# Nanobody substitutions against a Hydnum rufescens DRBM protein

The starting design was a 120-residue nanobody (VHH), modelled against a largely helical face of a DRBM domain-containing protein from Hydnum rufescens UP504. The target sequence may cover just one domain of that protein.

Target: MSSSHPSVTKAGEHIRLLNKCLRRSKRELRWKEESIEVSAHQKSTRWQATAIVDGDPLGSGSGGQLKVAKDQAAREALIKLGIIEGPKCVTV

Starting nanobody: EVQLAESGGGLVEPGGSLRLSCAASGRILLIPLMGWGRQAPGKQRELVATITYVGSAYYVDSVKGRFTISRDNAKNTVYLQMNSLKPEDTAVYYCNAIALLEGGGIEDSWGQGTQVTVSS

Predicted structure:
Amino acid sequence: MSSSHPSVTKAGEHIRLLNKCLRRSKRELRWKEESIEVSAHQKSTRWQATAIVDGDPLGSGSGGQLKVAKDQAAREALIKLGIIEGPKCVTV
Amino acid sequence: EVQLAESGGGLVEPGGSLRLSCAASGRILLIPLMGWGRQAPGKQRELVATITYVGSAYYVDSVKGRFTISRDNAKNTVYLQMNSLKPEDTAVYYCNAIALLEGGGIEDSWGQGTQVTVSS
Repeated sequence: MSSSHPSVTKAGEHIRLLNKCLRRSKRELRWKEESIEVSAHQKSTRWQATAIVDGDPLGSGSGGQLKVAKDQAAREALIKLGIIEGPKCVTV
Repeated sequence: EVQLAESGGGLVEPGGSLRLSCAASGRILLIPLMGWGRQAPGKQRELVATITYVGSAYYVDSVKGRFTISRDNAKNTVYLQMNSLKPEDTAVYYCNAIALLEGGGIEDSWGQGTQVTVSS
């Protein structure tokens, strides 16, 4: 297919790319991580993660695993930083 | 493997200008971040400027208003326009690229450097 590929394809790679790019730019990355028991009946947990860059929340994610929530948050942050291209749609 | 080739360094008087270029080559899908660092004798390498794939630039305070980073994504090339040069800008300037490789993976590469000398 095309030799141009704007997104990171493997799970977990958005976190790695974000870390590398922010370290190069001497920008600080912090994580806000929360869990909520969604159903005591099924013992299920929902994770929320926010990528905070220099004090600004730039990406958020959620999922049944923290890794999934963080990877989603990292992808959103990469797009907002312009490090990778996002969809053509603008978030209103 | 990513190879970075810098050019444009030289000797200039204070107040003068130089334009640095750096072309990246190799098995590259795209380059999310390109930038420039510099290292003066006896000092650690320091960041100068970075530019994202979509063109968002960042500068350290000591060069804001004097230096401009730009890039040409079709050529995988980054530029640094340096105006109002001062003796303290004297350093070896290194190109940096954080690239996504065709074979997979992420490579953080630095060039061999180009000397910039601003004589007082």

Numbering runs sequentially along each chain and follows no antibody scheme. All structures and binding changes here were computed by a predictive model, and none was measured.

The binder's CDR3 lay along a target helix, with I98 against K20 and C21, L100 against L17, and I106 against R16, L17 and K20. The target's R24 formed a salt bridge with the binder's D108 and a hydrogen bond with N96, and also touched L33 and framework W110. In CDR1, L30 met the target's H5, P32 met L17 and I83, and L33 met C21. In CDR2, T52 and V54 hydrogen-bonded to the backbone of the target's G82, while Y53 rested on E85. Framework L47 touched the target's S25.

Each round was built on and compared with the template, meaning the best design up to that point.

## 1. L29→F

The predicted binding outcome for L29→F, relative to the template, was a wash. This CDR1 leucine had no consistent contact with the target, whereas the larger phenylalanine reached the target's H5. That contact, on a loop near the target's N-terminus, apparently added little, and the substitution was not kept.

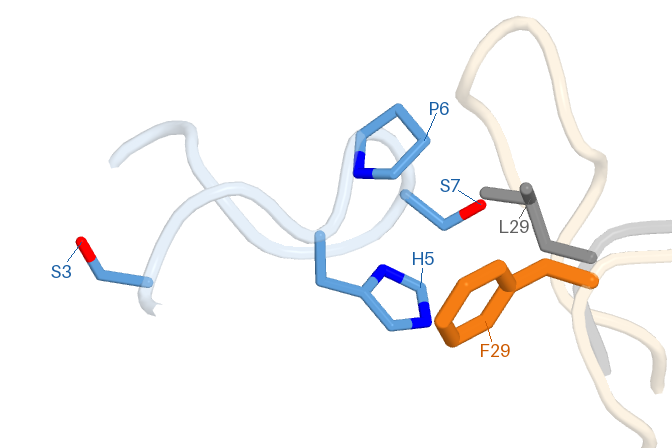
L29→F near the target's H5, P6 and S7, with the old side chain gray, the new one orange and target residues blue. Here and below, any dashes link polar atoms that lie close in one sampled model; a bond that most other predictions lack is treated as absent in the text.

## 2. P32→Q/N96→D

Carrying P32→Q/N96→D, the binder was predicted to attach far less firmly, and the model could not place it reliably. P32 in CDR1 had packed against the target's L17 and I83, and N96 in CDR3 had hydrogen-bonded to R24. Glutamine may have suited the nonpolar patch poorly, or aspartate may have put too much negative charge near the binder's own D108. The two effects could not be separated, and both were dropped.

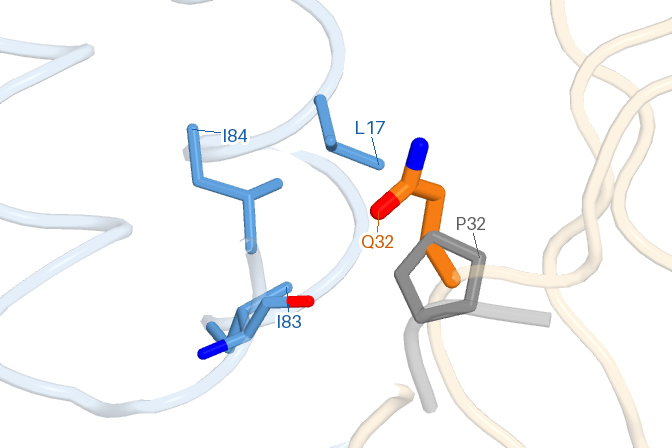
P32→Q beside the target's L17, I83 and I84.

## 3. D108→W

The D108→W mutant was expected to bind far less avidly than the template. The CDR3 aspartate had formed a salt bridge with the target's R24, and with tryptophan no dependable complex emerged. An indole ring can stack on arginine but cannot balance its charge, which may explain the result. D108 stayed.

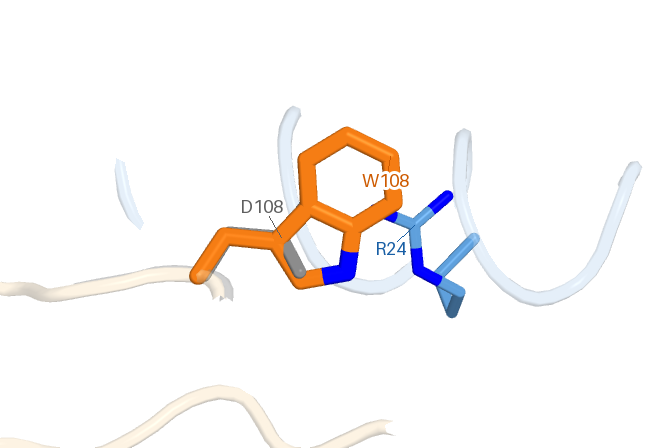
D108→W laid onto the earlier design's pose, next to the target's R24.

## 4. D108→T

For D108→T, the computed outcome was a large loss against the template, again with an uncertain binding mode. Threonine is small and can hydrogen-bond, so tryptophan's bulk was unlikely to be the whole problem. Both replacements lacked the carboxylate that paired with the target's R24, and the aspartate was retained.

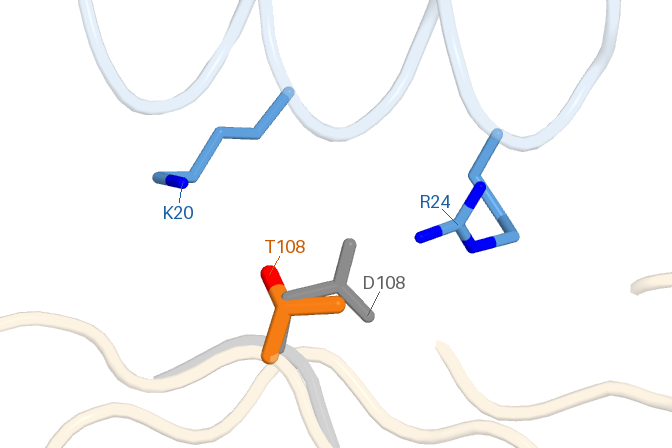
D108→T laid onto the earlier design's pose, with the target's K20 and R24.

## 5. T50→P

With T50→P, the nanobody was modelled as holding the target much less firmly, and its position became unclear. T50, at the start of CDR2, had only grazed the target's R24 and S25, so lost contacts hardly explained the drop. Proline removes a backbone NH and restricts the chain, and it may have distorted the strand supporting CDR2. It was discarded.

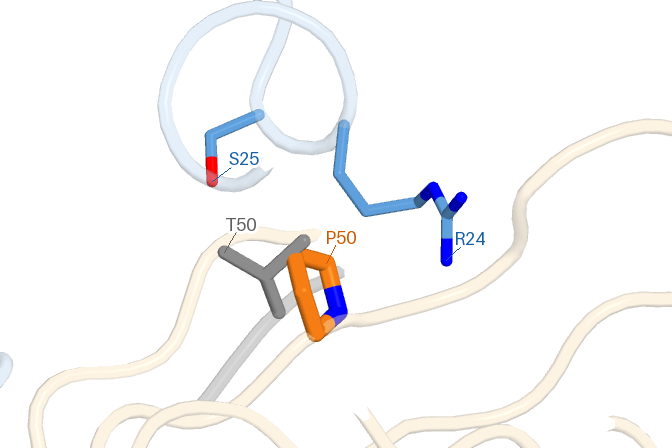
T50→P near the target's R24 and S25.

## 6. L30→T

The L30→T mutant was predicted to bind more avidly than the template. The CDR1 leucine had packed against the target's H5, while threonine made no lasting contact, so the residue's own contacts did not explain the improvement. A smaller, more polar side chain may have let the neighbouring loops settle differently; in this model, the binder's L29 lay against the target's P6 and S7. L30→T entered the template.

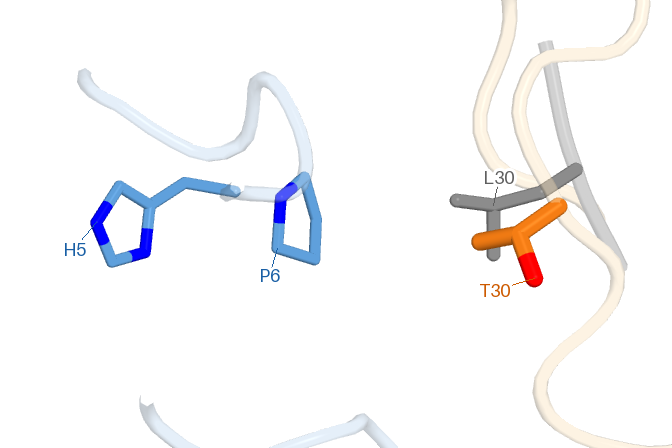
L30→T beside the target's H5 and P6.

## 7. L29→F/Y58→D

Measured against the template's prediction, L29→F/Y58→D came out as a gain in binding. In CDR1, L29 had packed on the target's P6 and S7, whereas F29 only brushed V8. In CDR2, Y58 had lightly touched the target's S25 and K26, and D58 lightly touched S25 and R27. The binder's L100 also lost its packing against V8.

Closer packing was therefore no explanation, although an acid near the basic K26 and R27 plausibly helped. L29→F had been neutral in round 1, but on a different template, so neither substitution could take the credit alone. Both were carried forward.

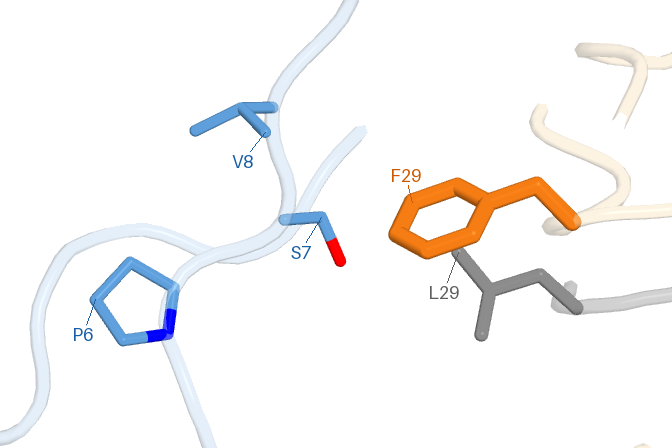
L29→F with the target's P6, S7 and V8.

## 8. L33→V

Carrying L33→V, the binder was expected to attach much less firmly. The CDR1 leucine had packed against the target's C21 and R24, but the shorter valine only skimmed those residues and I83, and the nanobody shifted.

The binder's F29 now met S7, P32 met I84, and the G105 backbone hydrogen-bonded to E13. In exchange, T50 lost a hydrogen bond to S25, Y53 lost its backbone bond to G82, and N96 stopped packing on R24. Leucine's reach probably helped seat the whole interface, and L33 was kept.

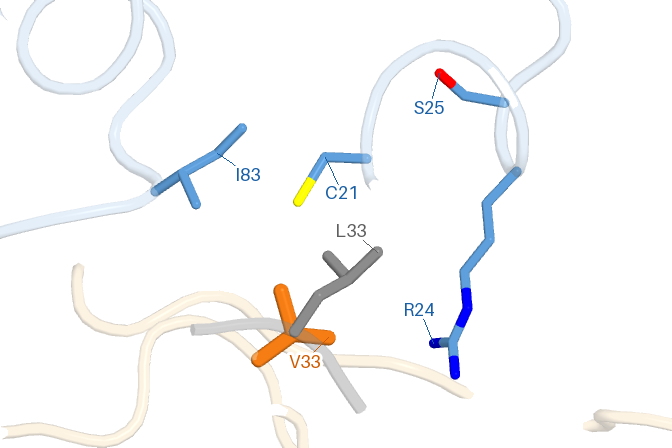
L33→V among the target's C21, R24, S25 and I83.

## 9. T50→Y/D108→I

The T50→Y/D108→I mutant was computed to bind far less avidly than the template, with no trustworthy placement. In this template, T50 packed on the target's R24 and hydrogen-bonded to S25, while D108 still paired with R24. Tyrosine may have crowded the site, but removing the aspartate alone had already produced similar losses, so the effect of Y50 remained unknown. Neither was adopted.

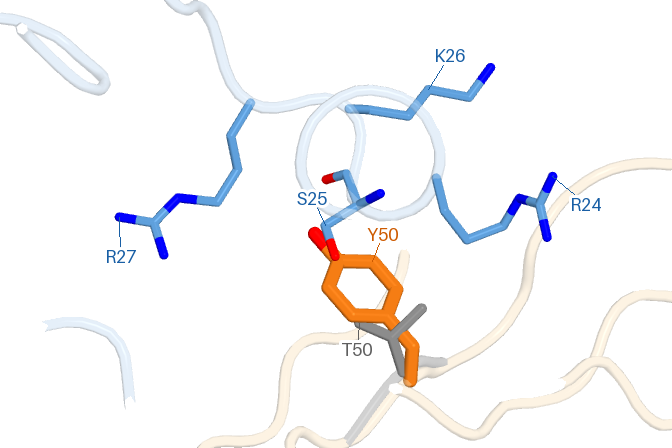
T50→Y laid onto the earlier design's pose, beside the target's R24, S25, K26 and R27.

## 10. Y53→R/L100→N

The modelled result of Y53→R/L100→N was a large loss of binding relative to the template. Y53 in CDR2 had rested on the target's E85 and made a backbone hydrogen bond with G82. Arginine only grazed G82, I83 and E85, forming no salt bridge despite its charge. L100 in CDR3 had packed on the target's T9 and L17, whereas polar asparagine kept just a faint contact with L17. Either loosened site could have been responsible, and the template was unchanged.

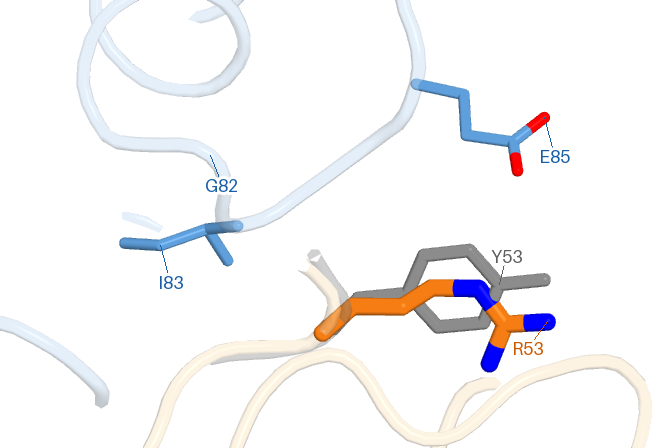
Y53→R near the target's G82, I83 and E85.

## 11. I98→L

With I98→L, attachment was predicted to be far weaker, and the model found no convincing arrangement for the complex. I98 in CDR3 had lain against the target's K20, C21 and R24. Leucine has the same size and a similar hydrophobicity but branches farther from the backbone, so exact shape seemed to matter against this helix. Isoleucine remained.

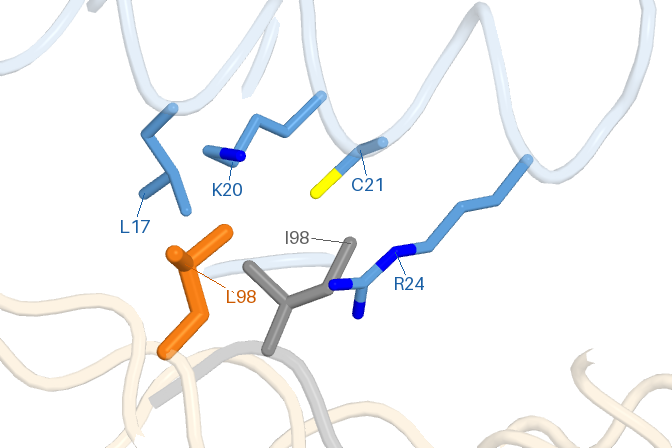
I98→L facing the target's L17, K20, C21 and R24.

## 12. N96→G

The N96→G mutant was expected to bind about as well as the template. Asparagine had packed and hydrogen-bonded against the target's R24, which glycine scarcely reached, and the bond from the binder's T50 to S25 also disappeared. Both hydrogen bonds thus looked dispensable, perhaps because D108 was still there to hold R24. With no gain, N96 was left in place.

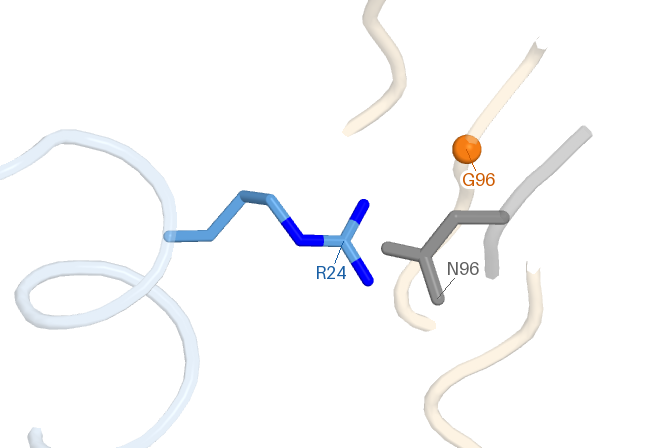
N96→G next to the target's R24.

## 13. I106→T

For I106→T, the predicted outcome was a steep loss against the template, and the binder's placement was unresolved. This CDR3 isoleucine had covered the target's R16, L17 and K20. Arginine and lysine have long hydrocarbon stems, which together with leucine can form a nonpolar surface. The shorter, polar threonine probably covered it poorly and was not retained.

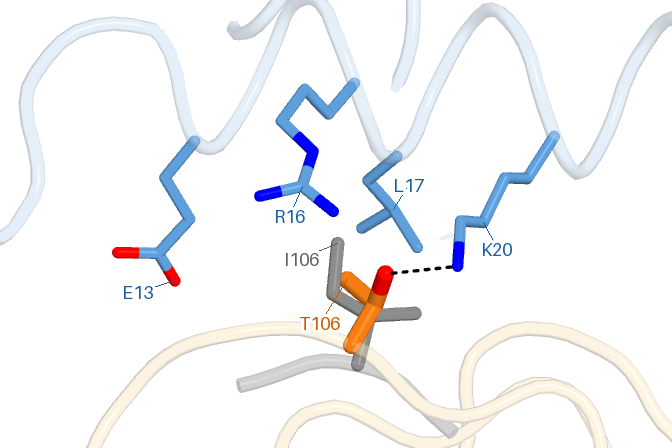
I106→T beside the target's E13, R16, L17 and K20.

## 14. I98→T

Carrying I98→T, the nanobody was computed to attach far less firmly, again without a credible binding mode. Threonine preserves isoleucine's branching near the backbone but offers less nonpolar surface to the target's K20, C21 and R24. Together with round 11, this suggested that the position needed both the shape and the hydrophobic bulk of isoleucine, which stayed.

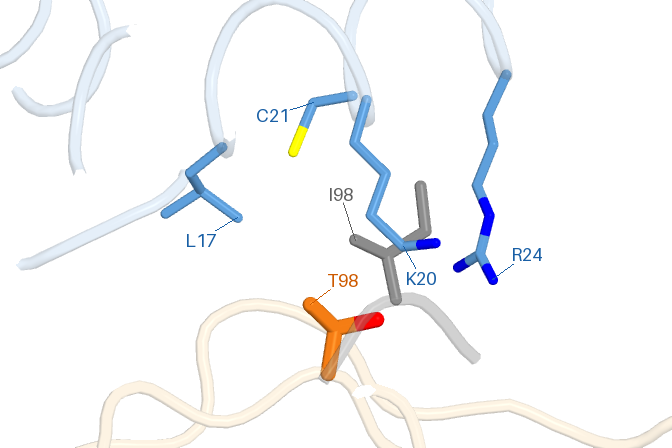
I98→T with the target's L17, K20, C21 and R24.

## 15. Y53→F

The Y53→F mutant was predicted to bind much as the template did. Phenylalanine kept both the packing against the target's E85 and the backbone hydrogen bond with G82. The tyrosine hydroxyl therefore seemed to contribute little, and the template kept Y53.

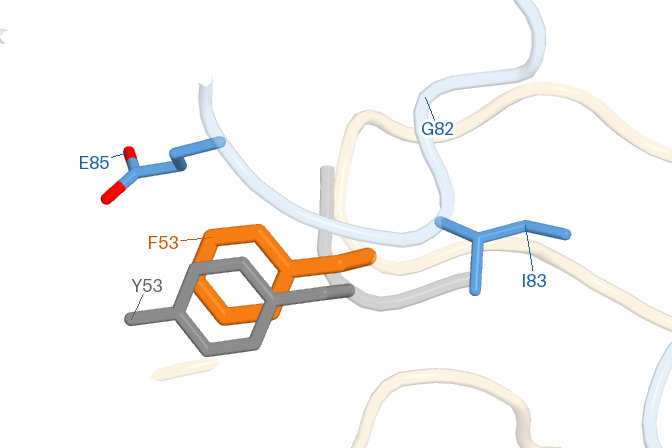
Y53→F beside the target's G82, I83 and E85.

## 16. V54→A

The computed binding outcome for V54→A was a gain over the template. Valine and alanine at this CDR2 position both packed on the target's G82 and hydrogen-bonded with it backbone to backbone, so the contacts gave no clear reason. A smaller side chain may have made that close approach easier. V54→A joined the template.

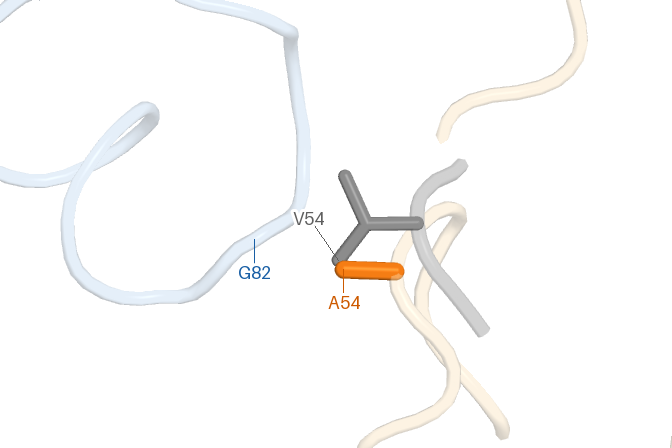
V54→A against the target's G82.

## 17. D108→L

With D108→L, the binder was expected to hold the target far less firmly, and no reliable complex was obtained. Leucine roughly resembles aspartate in shape but cannot form the salt bridge with the target's R24. This again pointed to a need for the negative charge, and D108 was kept.

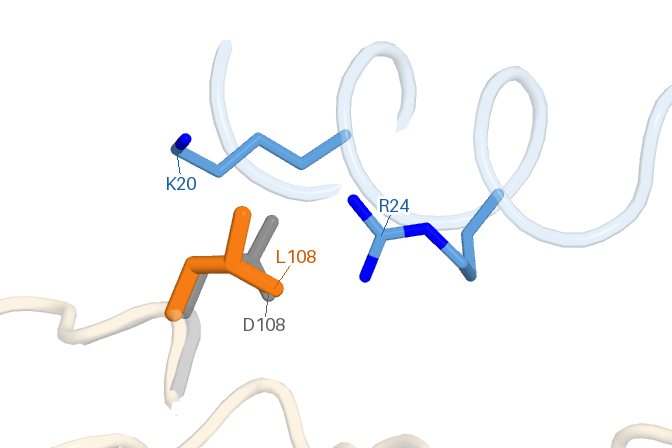
D108→L laid onto the earlier design's pose, near the target's K20 and R24.

## The resulting design

The best design came from round 16 and carried L29→F/L30→T/V54→A/Y58→D. It was predicted to bind far better than the starting nanobody, and its interface was modelled with confidence.

Final nanobody: EVQLAESGGGLVEPGGSLRLSCAASGRIFTIPLMGWGRQAPGKQRELVATITYAGSADYVDSVKGRFTISRDNAKNTVYLQMNSLKPEDTAVYYCNAIALLEGGGIEDSWGQGTQVTVSS

In this model, the binder's F29 packed on the target's S4 and H5, D58 formed a salt bridge with R27, and the G105 backbone hydrogen-bonded to S7. The original contacts of L33, I98, I106 and D108 all persisted.

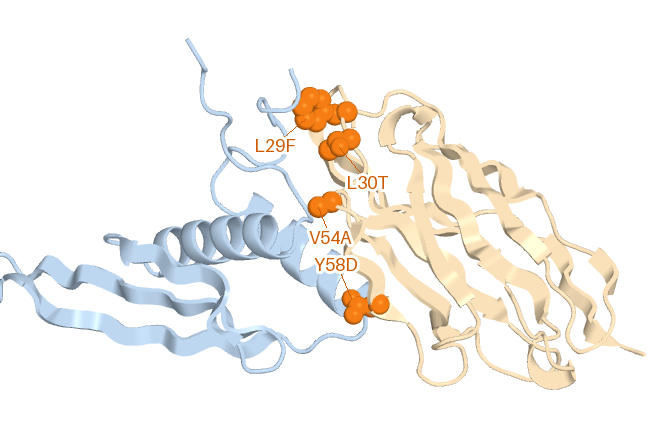
The whole final complex, with the target pale blue, the binder pale orange and side chains that differ from the start as orange spheres.

## What the predictions favored

The predictions favored a binder with an acid facing the target's R24 and closely fitting nonpolar side chains along the helix from R16 to R24. On the binder, that meant aspartate at 108, isoleucine at 98 and 106, and leucine at 33. Every uncharged replacement tried for D108 was costly, as were the shorter or more polar residues tried at the nonpolar positions and even leucine at 98. Proline at 50 was also best avoided. P32 and L100 covered the target's L17, but were changed only in pairs, so their individual importance stayed uncertain.

Against the target's G82 loop, the models favored backbone hydrogen bonding with a small alanine at binder position 54, and accepted tyrosine or phenylalanine at 53. They preferred threonine to leucine at 30 and tolerated glycine at 96. Phenylalanine at 29 and aspartate at 58, the latter facing the target's R27, were favored as a pair. The predicted gains all came from the edges of the interface, with the nonpolar core and the salt bridge to R24 left intact.